The target is an HTH domain-containing protein from Clostridium.

Target sequence: MALTFTKRKEEIYNFIVEYRDEYGFPPSVREIGDKVNIKSTSTVHQHLHSLERLGYIKIFKAVPRGIQVLERPKDK

Starting antibody Fv, numbered sequentially along each chain: VH: QVQLVQSGAEVKKPGSSVKVSCKASGYTFTDYKMHWVRQAPGQGLEWMGWIHAGNGDTQYNEKFKGRVTITADKSTSTAYMELSSLRSEDTAVYYCARNFFPKRYWGQGTTVTVSS VL: DIQMTQSPSSLSASVGDRVTITCKASQNIVFTLAWYQQKPGKAPKSLISSASSLQSGVPSRFSGSGSGTDFTLTISSLQPEDFATYFCQQRQRSPLTFGQGTKVEIK

Co-folded model of the target and the binder:
Amino acid sequence: MALTFTKRKEEIYNFIVEYRDEYGFPPSVREIGDKVNIKSTSTVHQHLHSLERLGYIKIFKAVPRGIQVLERPKDK
Amino acid sequence: QVQLVQSGAEVKKPGSSVKVSCKASGYTFTDYKMHWVRQAPGQGLEWMGWIHAGNGDTQYNEKFKGRVTITADKSTSTAYMELSSLRSEDTAVYYCARNFFPKRYWGQGTTVTVSS
Amino acid sequence: DIQMTQSPSSLSASVGDRVTITCKASQNIVFTLAWYQQKPGKAPKSLISSASSLQSGVPSRFSGSGSGTDFTLTISSLQPEDFATYFCQQRQRSPLTFGQGTKVEIK
């Protein structure tokens, strides 16, 4: 099975996973934006919500660094 | 410069325990996970578990549950893996490794031989 | 547990050949796949993370591709120093698991 991700979503997803694997907690929205050269936090949030809708992450609103990588991503 | 230095080779009898150390230098030990991986002769790699040196959180491969204990000593920047109730199939090279990404650093390996 | 199956288990090739090694995950691991090179008597060396991200200092003849369950490591022009065993690893779900390895021998 091969997944269809936009390059930007792939970059964001991989950064979240690798950051968590390195530091033991997920990155902030600002850190994500810095990594992928997106200055607008609302644009970063749009990508994150797309990843959540697709079943790859869970977002906990009002929680600093409130991103969880789902171990069992949904099939599409 | 990141360096992981492991304790020396061990020869053990079945039923005993072994404790392998992994001394870290060149980075903030408490910021990162330390993984333990083993490789039996002529075999592939097998993940045993990890510890986050800063908060003490651990996760173990259930295959080893009850026999493996991973600890960390912040004062010496040293992680430990203890494997109890040793069997001949536990003969392997044991590696510590700091997070597999982005800069993955491995210890030199510790050979543990379990024989009568 | 997520099983990682590599193909082939071993191969022989000549210097300059294009070598392809595949790794199949039993479950969706998105992009969470690393490749390692291991030479006899040495610890593994990281080559690729996140399926396709080449590690610093790794020659550009190495590349990775794939997502989901099917992944490929490619060596575009095999060199004598590429004699080694190659392992894939998933980090999507505990327990972290490795493929059984692919031994690459130079003819």

All structures and binding outcomes here are computed predictions, not measurements.

## Trial 1

With heavy P102->R, light N28->D and light F31->R, the binder is a far weaker predicted hit than the starting sequence, which remains the working design. Light F31 originally rests against target F5, E10, Y13 and N14, light N28 meets target M1 and P73, and heavy P102 grazes target E22. Losing the aromatic packing could hurt, but the variant has no reliable pose and no single swap can be blamed.

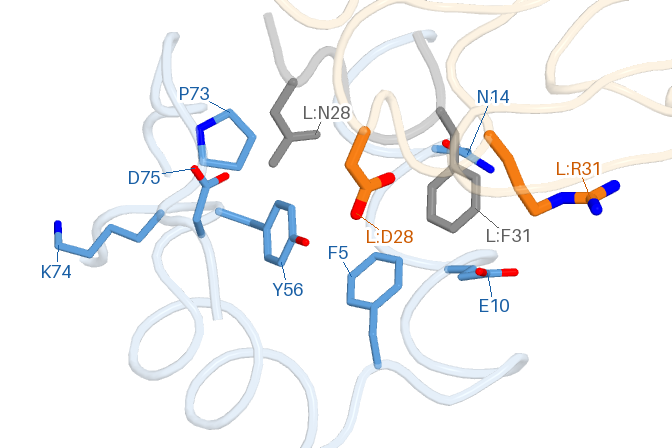
Light N28->D and F31->R near target F5, E10, N14 and P73, with old side chains gray, new ones orange and target residues blue. In every panel, a dashed line is a polar contact in that particular model; the text follows the consensus of the predictions, so the two can differ.

## Trial 2

In the modelled complex, the heavy N99->L plus light R93->N variant binds far less favorably than the working design. Heavy N99 hydrogen-bonds to the target D21 backbone, which a leucine side chain cannot do, and heavy L99 only brushes target E18. Light N93 replaces a like-charge encounter with target R72 with a hydrogen bond. That sounds helpful, but the pose moves and light-chain packing on target M1 and L3 suffers.

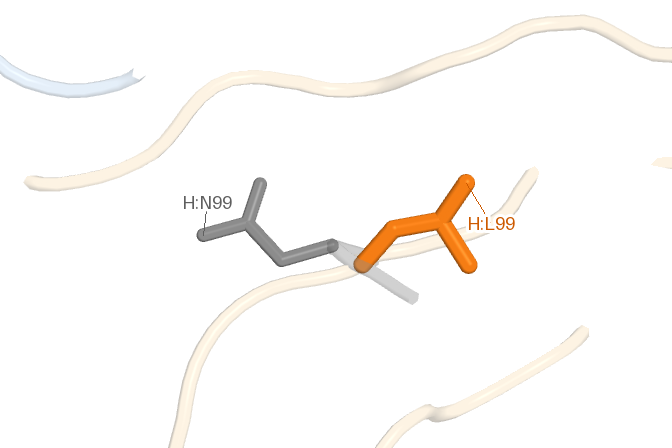
Heavy N99->L, with the old binder overlaid on the new pose.

## Trial 3

Light N28->V, placed alone in the working design, shifts predicted binding sharply for the worse. Asparagine lies against target M1 and P73, whereas the valine variant cannot be placed with confidence. The loop may depend on asparagine's particular shape and polarity, though the contacts do not settle why.

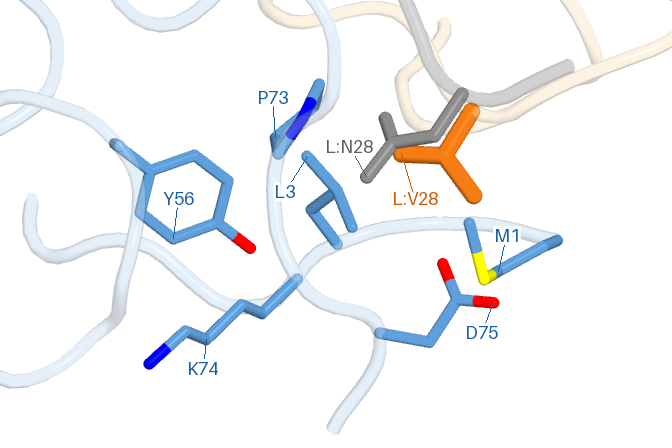
Light N28->V overlaid on the earlier pose, near target M1, L3 and P73.

## Trial 4

The variant with heavy N99->L, light V30->F and light Q92->R is expected to bind far more weakly than the working design. It removes the side chains that hydrogen-bond to target D21, Y13 and L70, and enlarges light V30, which nestles among target L3, Y13, Y56 and P73. Lost bonds and crowding are both plausible, but there is no dependable pose to check.

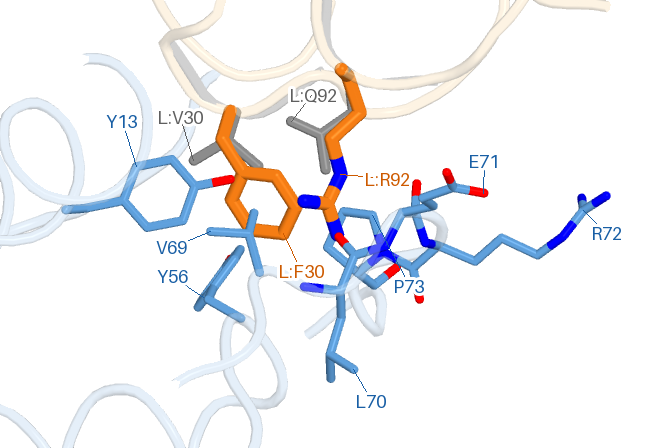
Light V30->F and Q92->R overlaid on the earlier pose, near target Y13, Y56 and L70.

## Trial 5

For heavy Y32->F with light N28->S, the computed verdict is strongly destabilizing for binding. Phenylalanine could in principle preserve the packing of heavy Y32 on target E22 and Y23, yet no trustworthy pose emerges. The same happens whenever light N28 is replaced, making that swap the likelier cause.

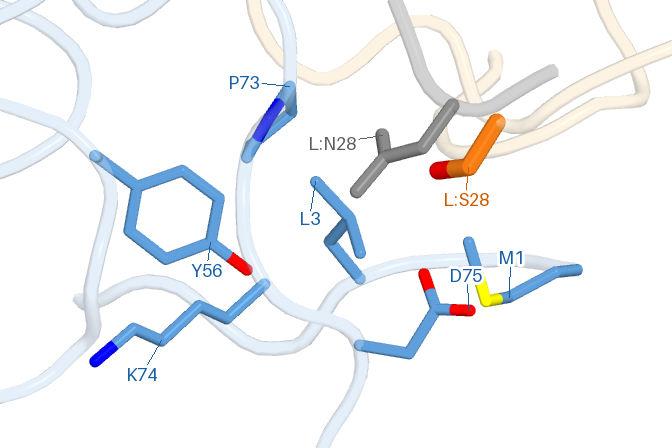
Light N28->S overlaid on the earlier pose, near target M1, L3 and P73.

## Trial 6

If light Q92->L is made, the binder is predicted to bind better. Glutamine hydrogen-bonds to target Y13 and the L70 backbone, while leucine instead leans on target E71 and P73. Nonpolar contact with the proline ring and the glutamate's carbons may be worth more than bonds that compete with water. The swap joins the working design.

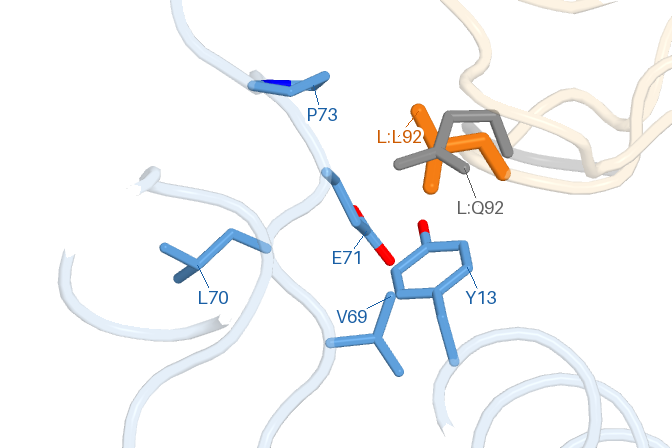
Light Q92->L beside target Y13, L70, E71 and P73.

## Trial 7

With heavy K33->L and light T32->A, the binder is a stronger predicted hit than the working design. The lysine only skims the target, but heavy L33 settles against target E22, Y23 and G24 and makes a backbone-to-backbone hydrogen bond with that glutamate. Light A32 eases away from target V17, the light L92 backbone gains a bond to target R20, and light T69 loses its backbone pairing with target M1.

The closer leucine fit is a tempting explanation, but neither swap is tested alone. Both carry forward.

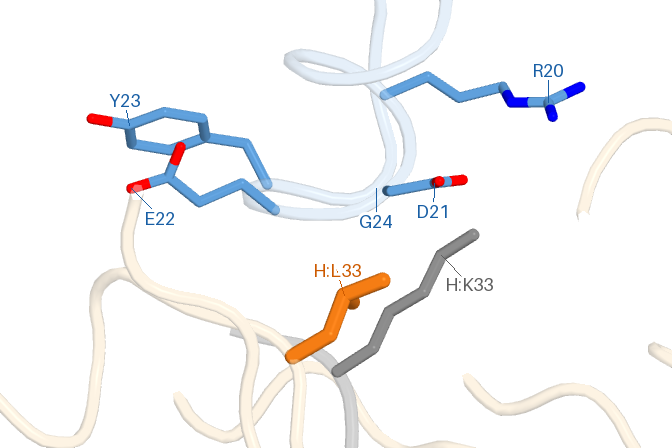
Heavy K33->L alongside target R20 through G24.

## Trial 8

Modelled with the target, the light V30->F plus light L92->R variant binds much less favorably than the working design. Light F30 keeps target Y13 and Y56 and reaches G55, but gives up target L3 and F5. Light R92 trades packing on target E71 for a bond to the target L70 backbone. The binder shifts and light F31 leaves target F5 and N14, suggesting that the added bulk unseats the loop.

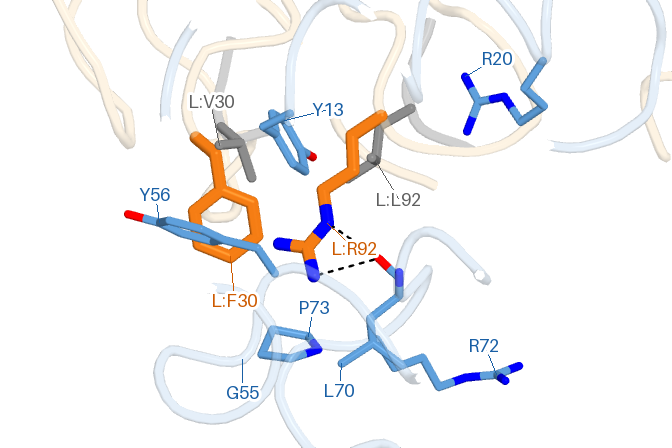
Light V30->F and L92->R among target Y13, R20, G55, Y56 and L70.

## Trial 9

Light R93->N, placed in the working design, leaves predicted binding about where it was. Asparagine keeps contact with target E71 and adds a bond to its backbone, while light L92 loses its packing there, so the effects may cancel. The swap is not kept. Its neutrality points toward heavy N99->L as the problem in trial 2, although the background differs.

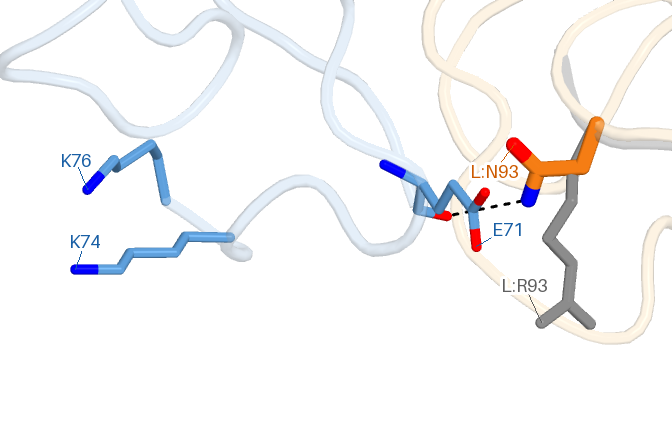
Light R93->N near target E71, K74 and K76.

## Trial 10

The light V30->I plus light L92->Y variant is expected to show far weaker binding than the working design. Light Y92 still contacts target E71 and bonds to its backbone. Light I30, however, loses target L3 and F5, and light framework residues S67 and D70 lose their bonds to the target's N-terminal backbone. Even one extra carbon may spoil the valine's fit, though the tyrosine could also be responsible.

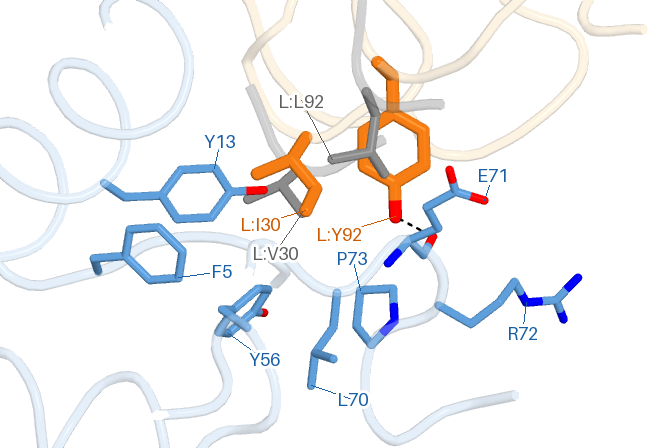
Light V30->I and L92->Y among target F5, Y13, Y56 and E71.

## Trial 11

For heavy P102->G, heavy R104->Y and light Q27->D, the computed verdict is stabilizing for binding. Heavy R104 has no lasting contact, whereas heavy Y104 hydrogen-bonds to target D21. Heavy G102 just grazes target E18, and light D27 has no consistent partner. Elsewhere, heavy H35 gains a bond to the target D21 backbone and heavy N99 bonds to target E18 and D21, while light S49 and S50 release target E18.

Glycine may let CDR-H3 settle onto this acidic patch, but the credit cannot be divided. All three swaps enter the working design.

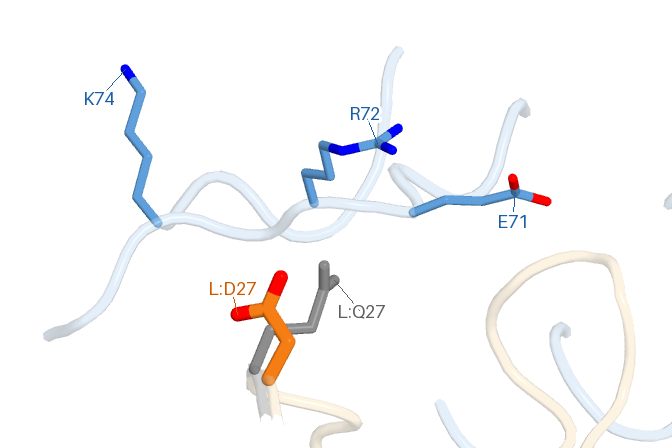
Light Q27->D near target E71, R72 and K74.

## Trial 12

If heavy L33->Q is made, the binder is predicted to bind far worse. Leucine lies along target D21 through G24. Glutamine bonds to the target D21 backbone but packs only against target E22. Despite new contacts from heavy N99 and F101, heavy Y32 leaves target Y23 and heavy R98 loses its salt bridge to target E22. Since lysine also engages poorly here, this site appears to prefer nonpolar packing.

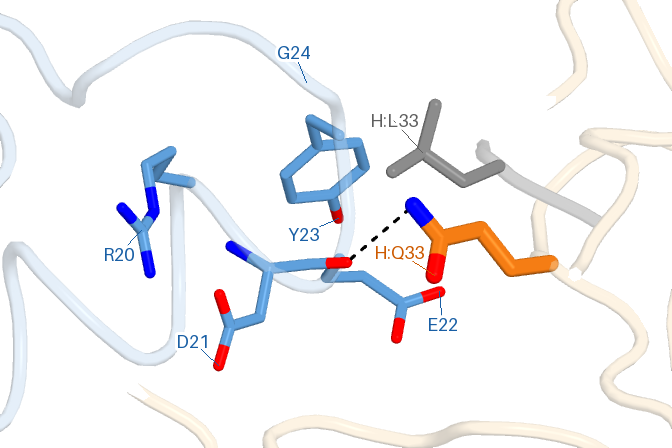
Heavy L33->Q alongside target R20 through G24.

## Trial 13

With light V30->F and light L92->Y, the binder is a much weaker predicted hit than the working design. Light F30 reaches target R72 but loses target L3, F5 and P73. Light Y92 exchanges packing on target E71 and P73 for a bond to the target L70 backbone. As in trials 8 and 10, enlarging both positions costs contacts near the target's N-terminus, which suggests limited room.

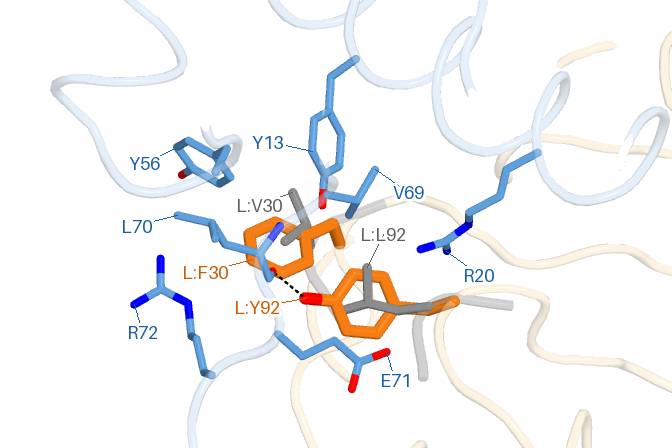
Light V30->F and L92->Y among target Y13, R20, Y56, L70 and R72.

## Trial 14

In the modelled complex, the heavy R98->E plus light S94->D variant binds less favorably than the working design. The charge reversal removes the salt bridge to target E22, and light D94 loses serine's faint contact with target E71. Light S49 and S50 regain bonds to target E18, but heavy L33 packs less extensively. Both new carboxylates replace residues near target glutamates, so repulsion is a reasonable inference.

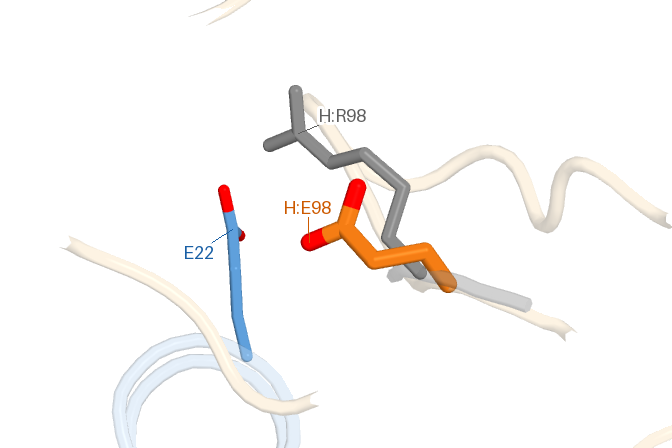
Heavy R98->E with target E22.

## Trial 15

Heavy Y32->F and light S50->E, placed in the working design, shift predicted binding unfavorably. Heavy F32 preserves tyrosine's packing on target E22 and Y23. Light E50 still touches target N14 but brings negative charge close to target E18 and D21, and heavy R98 loses its salt bridge. Repulsion seems the likelier cause, though neither swap is isolated.

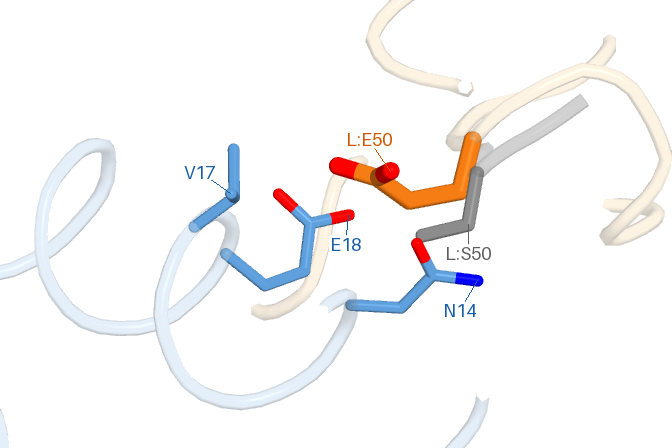
Light S50->E near target N14, V17 and E18.

## The final design

The best design comes from trial 11 and is predicted to bind far better than the start, with a confidently modelled interface. It carries heavy K33->L, P102->G and R104->Y, plus light Q27->D, T32->A and Q92->L.

Final sequence: VH: QVQLVQSGAEVKKPGSSVKVSCKASGYTFTDYLMHWVRQAPGQGLEWMGWIHAGNGDTQYNEKFKGRVTITADKSTSTAYMELSSLRSEDTAVYYCARNFFGKYYWGQGTTVTVSS VL: DIQMTQSPSSLSASVGDRVTITCKASDNIVFALAWYQQKPGKAPKSLISSASSLQSGVPSRFSGSGSGTDFTLTISSLQPEDFATYFCQQRLRSPLTFGQGTKVEIK

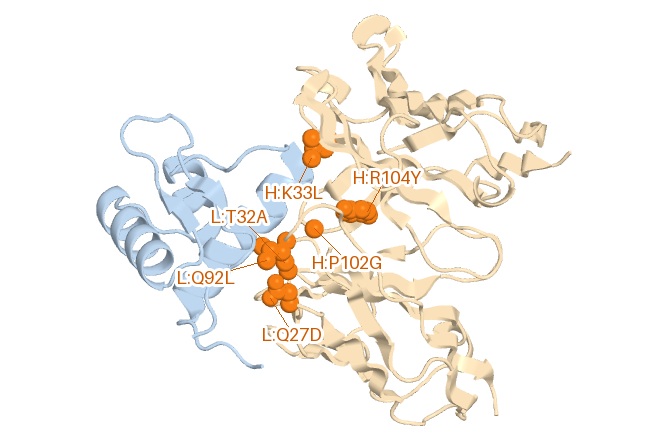
The final complex, with the target pale blue, the binder pale orange and side chains that differ from the start as orange spheres.

## What this target wants

The predictions favor positive charges and hydrogen-bond donors facing target E18, D21 and E22. Heavy R98 and light R91 supply salt bridges, while heavy H35, N99 and Y104 supply hydrogen bonds. Beside them, leucine at heavy 33 and an aromatic ring at heavy 32 cover the stretch around target Y23.

On the light chain, the predictions favor close, mostly nonpolar packing: light V30 among target L3, F5, Y13 and Y56, light F31 against target F5, E10 and N14, and light L92 against target E71 and P73. They also favor keeping light N28 and the framework bonds from light S67 and D70 to the target's N-terminus. Light 93 accepts arginine or asparagine.

They disfavor enlarging light 30 and 92 together, putting glutamine at heavy 33 and, on the evidence of combined swaps, leucine at heavy 99 or acidic side chains facing the target's acidic patch.